The target is a Mnd1 family protein from Rhodobacterales, possibly a single domain of it.

Target sequence: MSEREQYIEKAKARIEQWNADIDKMKAKVKEAEAGAKIEYQKQLDEMRSKRDEAEAKLKEVRESSDDAWDDMKKGFDKAWDSISDAFNSAFSRFK

Starting minibinder: SYLVRKAIRDARAAIREVRGTIAAYGDDMKNYDKLNPEEKKRVTKEENKALDILAKALDAVKAALAGVKDEANKKELEKLIKDIDKLLDEIIN

A model of the two together, with the target as the first chain:
């Protein structure tokens, strides 16, 4: 398995975990008091937005080639780390 | 008082507006992950608008409830909070 393909598999697994985190927070939002529902839903929207950005980046990696990967890897790692940090920040606000 | 009547009137208008948003976009809200990027952007914008409308109405109703003396107005304010909560549950799906 190429380095690019290994990145794809790790990214897929991370997105699956984020989808599970999103589902967990949907249940928490529904049980919240009305004022908290509004704030929690805004954080849930942020989590969904970052998950969507990650899926778009994963698509870019899939549509690249192994030959292009060495030039693109550092940029993808940086973008992925930024997306992951933003997702986890939004998720942490739910406590 | 004026503030209590204003809060009731504004909350009723807010609820009517958000019900219209749910009628137009509710199915898309429930099926968000199936939407294309343009549709996701539009639905998220409409959802955030509806949430802001309800947040403002909820704040005014809660403030009015704290000071209300008339029993009929108190009951109406309490009903409006329940109505807002129900709409939030429809959006959150």
């Amino acid at each position: 398995m190429s380095e690019r393909e290994q990145y794809i598999e790790k990214a897929k697994a991370r997105i699956e975990q984020w989808n599970a985190d999103i589902d967990k927070m949907k249940a928490k939002v529904k049980e919240a008091e009305a004022g908290a529902k509004i704030e929690y839903q805004k954080q849930l929207d942020e989590m969904r937005s970052k998950r969507d950005e990650a899926e778009a980046k994963l698509k870019e990696v899939r549509e690249s080639s192994d030959d292009a990967w060495d030039d693109m890897k550092k940029g993808f790692d940086k973008a992925w780390d930024s997306i992951s940090d933003a997702f986890n920040s939004a998720f942490s606000r739910f406590k | 008082s004026y503030l209590v009547r204003k809060a009731i009137r504004d909350a009723r208008a807010a609820i009517r507006e958000v019900r219209g948003t749910i009628a137009a976009y509710g199915d898309d809200m429930k099926n968000y992950d199936k939407l294309n990027p343009e549709e996701k952007k539009r639905v998220t914008k409409e959802e955030n608008k509806a949430l802001d409308i309800l947040a403002k109405a909820l704040d005014a109703v809660k403030a009015a409830l704290a000071g209300v003396k008339d029993e009929a107005n108190k009951k109406e304010l309490e009903k409006l909070i329940k109505d807002i909560d129900k709409l939030l549950d429809e959006i959150i799906n």

All structures and effects on binding described here are computed predictions, not measurements.

The first step puts N48H and I92T into the binder, which is predicted to bind better than the starting design. Asn48, on helix 2, only grazes the target's Asp45, whereas His48 hydrogen-bonds to it and rests against both it and target Lys42. In the binder's terminal loop, Thr92 keeps the isoleucine's contacts with target Val29, Lys37 and Gln41 but gives up Lys30. Either change could be responsible, and both enter the working design.

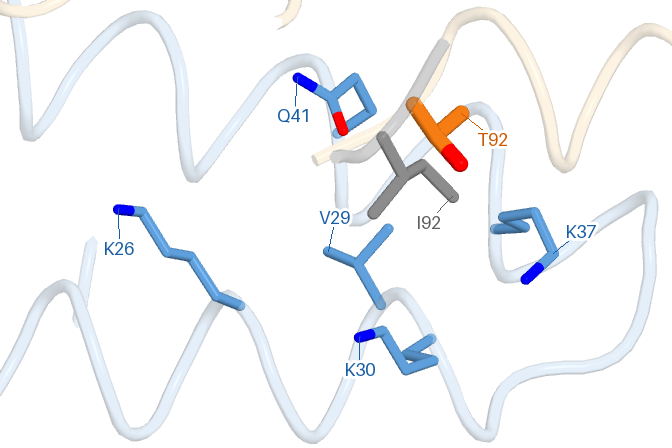
I92T among target Val29, Lys30, Lys37 and Gln41, with the old side chain gray, the new one orange and target residues blue. In every panel, a dashed line is a polar contact in that particular model; the text goes by what most predictions agree on, which may be fewer bonds.

With L58R in place, the binder is expected to roughly match the working design. Arginine lies more fully against the target's Ala34 than leucine does, but a methyl group offers its charge no partner, which may be why little comes of it. Leu58 stays.

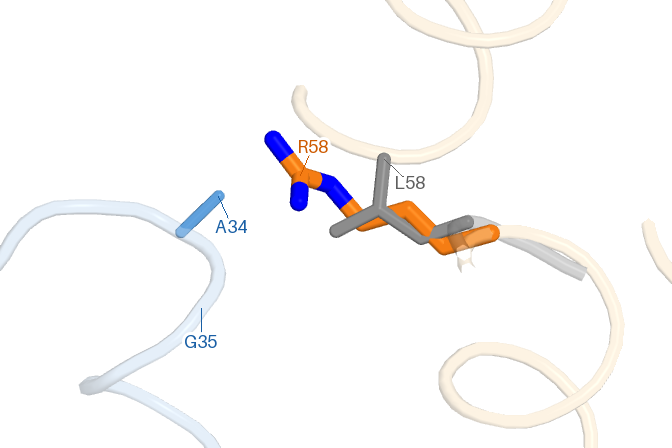
L58R beside target Ala34 and Gly35.

The T92S variant's computed affinity is about level with that of the working design. Lacking threonine's methyl, Ser92 only brushes target Val29 and Gln41 and leaves Lys37. Salt bridges form elsewhere, from binder Lys62 to target Glu33 and from binder Asp85 to target Lys37, and may compensate. Thr92 is retained.

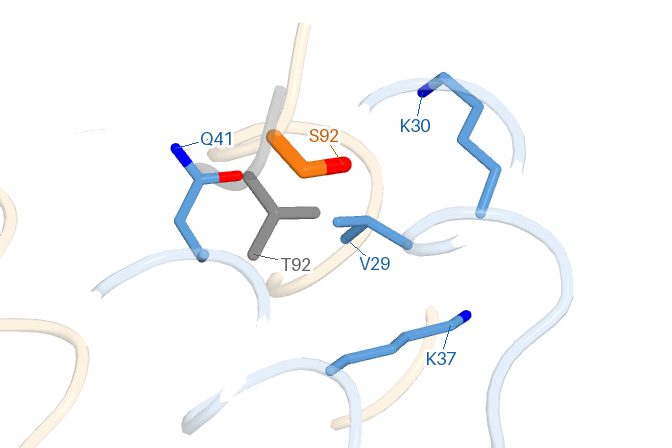
T92S with target Val29, Lys37 and Gln41.

What K40T and E47L produce together is weaker predicted binding. Binder Lys40, on helix 2, forms a salt bridge with the target's Asp52, while the short, neutral threonine finds no lasting partner. Leu47 still leans on target Gln41 but cannot make the glutamate's hydrogen bond. These polar losses probably outweigh any relief from removing a negative charge near target Asp45, and neither change is kept.

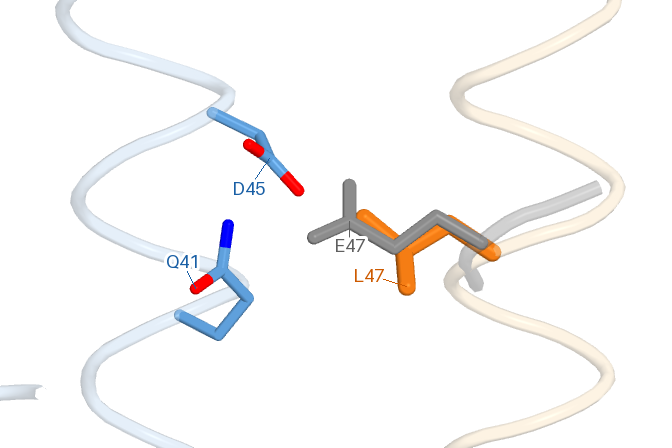
E47L beside target Gln41 and Asp45.

With Y32S and K40R, the modelled association seems to improve. On helix 1, Ser32 gives up the tyrosine's hydrogen bond to target Asp52 and most of its contact with target Arg48. Arg40 preserves the salt bridge to Asp52 and lies against Arg48 itself, as arginines can despite their shared charge, though it also comes near target Arg51. Meanwhile binder Asp33 trades its bridge to Arg51 for bridges to target Lys26 and Arg48, and binder Pro37 settles on Asp52. The gain may belong to this whole rearrangement, and both changes are carried forward.

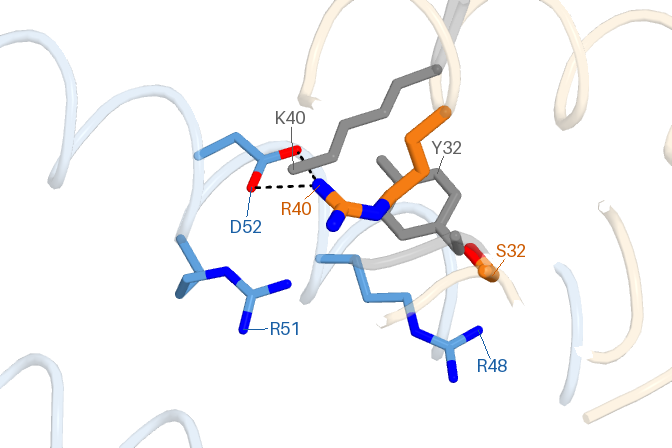
K40R and Y32S with target Arg48, Arg51 and Asp52.

For the variant carrying S32H and P37M, predicted affinity is lower than the working design's. His32 restores packing against target Arg48, and Met37 touches target Asp52 as the proline does, so the contacts do not explain the drop. Proline often suits the start of a helix, and helix 2 may miss it. Both changes are dropped.

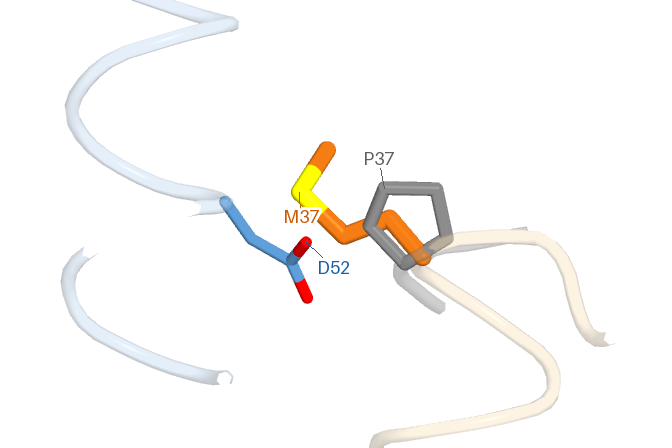
P37M beside target Asp52.

The next step, E47R, is predicted to give a better binder than the working design. Glu47 hydrogen-bonds to target Gln41 but holds its carboxylate close to that of target Asp45. Arginine loses the hydrogen bond, still rests on Gln41, and makes a salt bridge with Asp45. Turning repulsion into attraction seems to more than pay for the new charge sitting near target Arg48. Arg47 joins the working design.

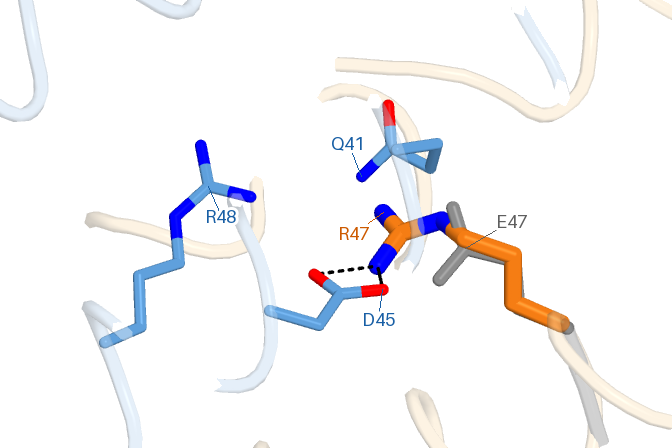
E47R with target Gln41, Asp45 and Arg48.

With D85Q in place, the binder performs much like the working design in the prediction. Aspartate and glutamine alike only skim the target's Ala34 from helix 3, so the charge here appears to matter little. Asp85 stays.

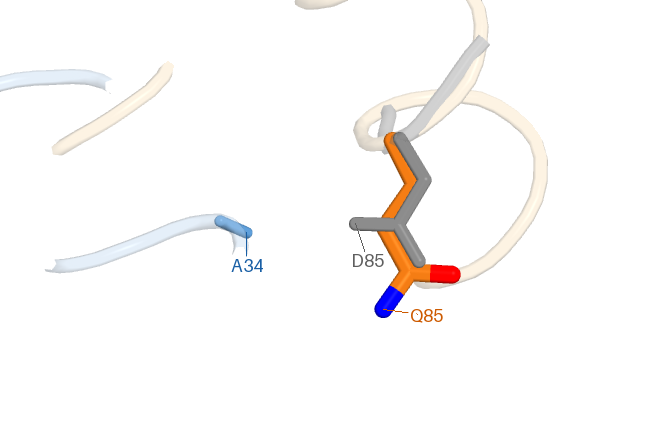
D85Q beside target Ala34.

For R47Y with D85L, computed affinity falls far below that of the working design. Tyr47 has no stable contact with the target, so the bridge to its Asp45 goes, and binder Asp33 also loses its bridges to target Lys26 and Arg48. Leu85 is as marginal at target Ala34 as the aspartate. The contacts point toward position 47, although the leucine is not tested alone. Neither change is kept.

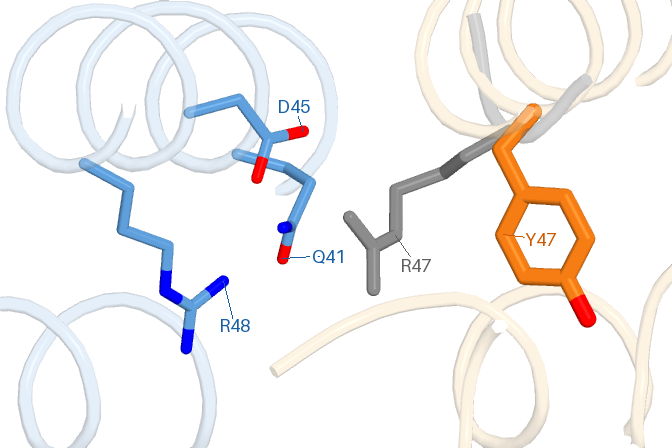
R47Y with target Gln41, Asp45 and Arg48.

What R40K and L88R produce is much weaker predicted binding. This variant cannot be placed reliably on the target, so there are no new contacts to read. In the working design, Leu88 on helix 3 covers target Ala34 and Ile38, a nonpolar patch next to target Lys37 where a positive charge would plausibly be unwelcome. The lysine at binder position 40 may also contribute, and both changes are discarded.

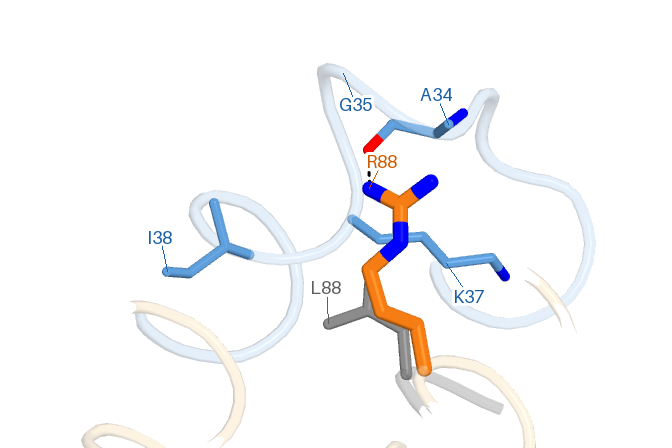
L88R with target Ala34, Lys37 and Ile38.

With N93M, the modelled association seems to hold. The binder's last residue hydrogen-bonds to target Gln41 and Arg48 through its backbone, with either side chain. Methionine adds packing against target Lys26, Val29 and Lys30 to no clear benefit, perhaps because ordering a flexible side chain at the chain's end has its own cost. Asn93 remains.

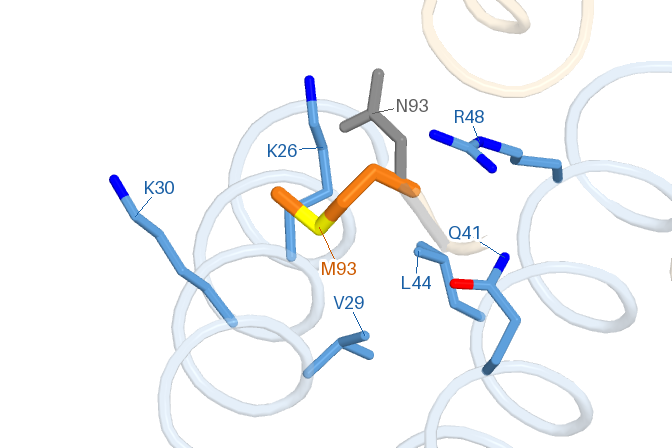
N93M among target Lys26, Val29, Lys30, Gln41 and Arg48.

For the H48T variant, predicted affinity is similar to the working design's. Threonine loses the histidine's hydrogen bond to target Asp45 and scarcely reaches target Lys42. Those contacts therefore look dispensable, at least now that binder Arg47 also engages Asp45. His48 stays.

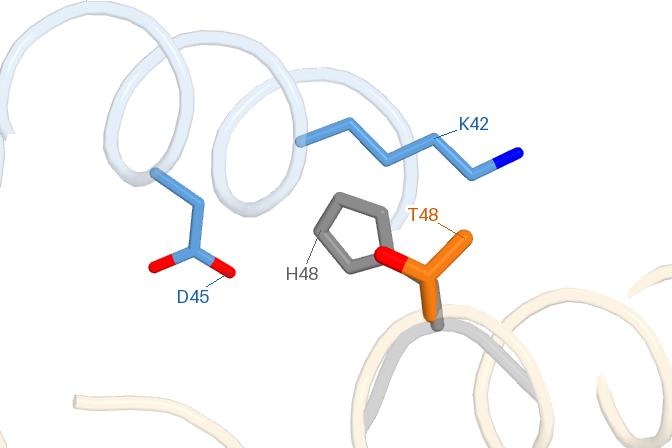
H48T beside target Lys42 and Asp45.

R47N and T92I together are predicted to make a poorer binder than the working design. Asn47, short and uncharged, only grazes target Gln41 and Asp45. Ile92 regains target Lys30, and binder Asp85 again pairs with target Lys37, but this apparently does not make up for the missing bridge to Asp45. The working design is unchanged.

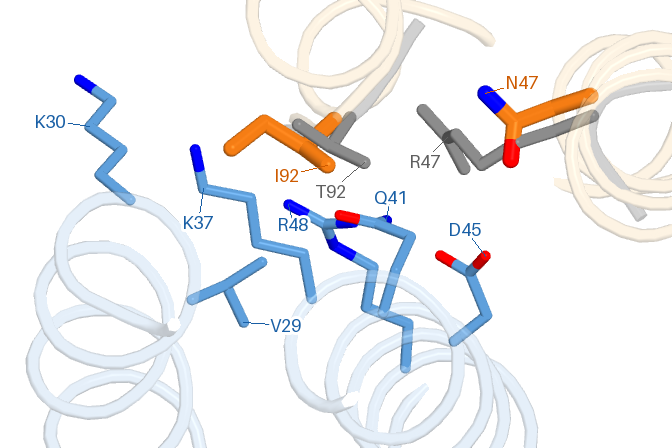
T92I and R47N with target Val29, Lys30, Lys37, Gln41 and Asp45.

With R40E and L88F in place, the binder is expected to fall far short of the working design. Glu40 sets a negative charge beside target Asp52, replacing a salt bridge with likely repulsion, and binder Pro37 comes away from that aspartate too. Phe88 covers target Ala34 and Ile38 as leucine does, though its bulk could carry a cost of its own. Neither change is adopted.

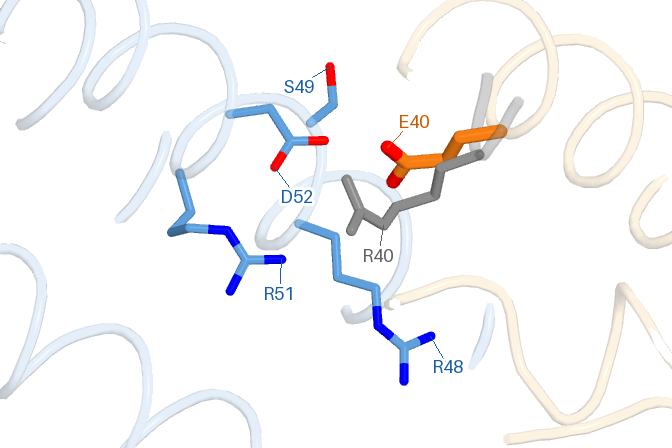
R40E with target Arg48, Arg51 and Asp52.

For R47G with L58M, computed affinity declines relative to the working design. Glycine has no side chain to offer target Gln41 or Asp45, and it tends to destabilize a helix. Met58 brushes target Ala34 as lightly as leucine does, so losing Arg47 is the likelier cause. Both changes are set aside.

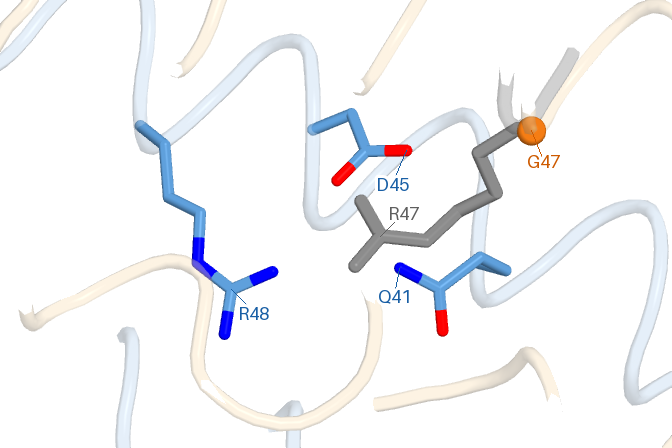
R47G with target Gln41, Asp45 and Arg48.

What R40K and L88F produce is a large loss of predicted affinity. Lys40 keeps the bridge to target Asp52 but no longer lies against target Arg48, and binder Asp33 shifts from target Lys26 and Arg48 back to Arg51. Phe88 again sits on target Ala34 and Ile38. Charge alone may be insufficient at position 40, or the ring may fit poorly at 88; since every change at 88 comes with one at 40, the two cannot be separated. Arg40 and Leu88 stay.

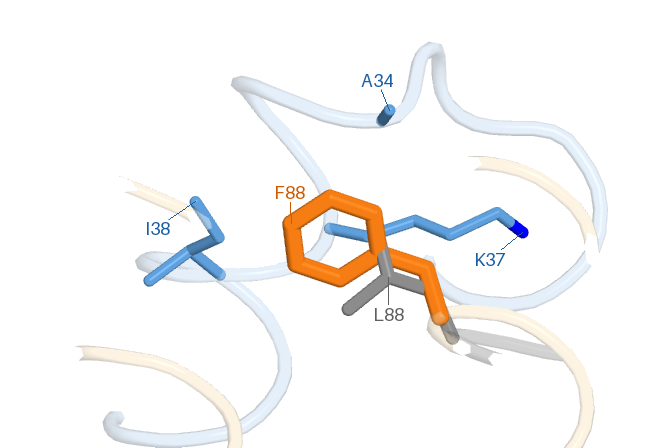
L88F with target Ala34, Lys37 and Ile38.

With P37S and D89N, the modelled association appears about the same. Ser37 still touches target Asp52 and, like proline, is comfortable at the start of a helix. Asn89 replaces the aspartate's salt bridge to target Lys37 with a hydrogen bond, which seems to serve. Neither change is carried forward.

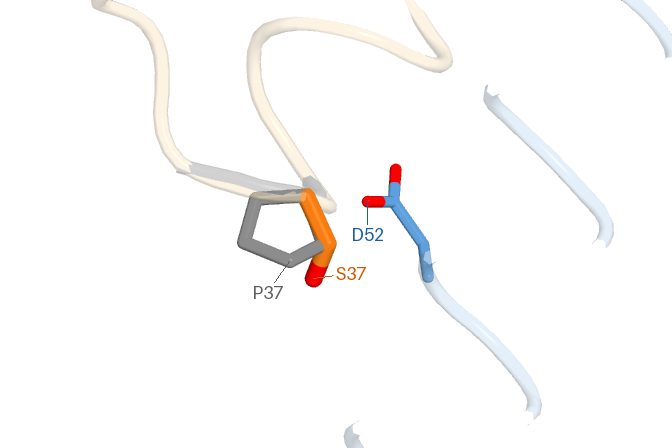
P37S beside target Asp52.

The best design is thus the one reached with E47R. It carries Y32S, K40R, E47R, N48H and I92T, has a confidently modelled interface, and is predicted to bind far better than the start.

Final sequence: SYLVRKAIRDARAAIREVRGTIAAYGDDMKNSDKLNPEERKRVTKERHKALDILAKALDAVKAALAGVKDEANKKELEKLIKDIDKLLDEITN

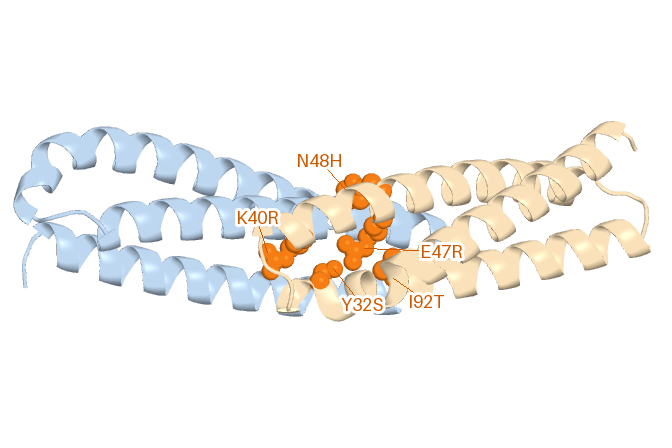
The final complex, with the target pale blue, the binder pale orange and the side chains that differ from the start as orange spheres.

The predictions favor a binder whose helix 2 presents long, positive side chains to the target's aspartates. The clearest case is Arg47 against target Asp45, followed by Arg40 against target Asp52 and Arg48, which arrives together with a small serine at 32 and new salt bridges from binder Asp33. They also favor keeping Leu88 over target Ala34 and Ile38, though that evidence comes only from paired changes. Binder Leu51, on target Ile38, Gln41 and Lys42, and the binder's own Asp52, paired with that lysine, support the interface but are never varied.

Binder positions 48, 58, 85, 89, 92 and 93 each tolerate at least one substitution, and extra packing at 58 or 93 brings no clear predicted gain. What the predictions suggest avoiding is an acidic or uncharged residue at 40 or 47 and, less certainly, lysine in place of Arg40 or a charged or bulkier side chain at 88.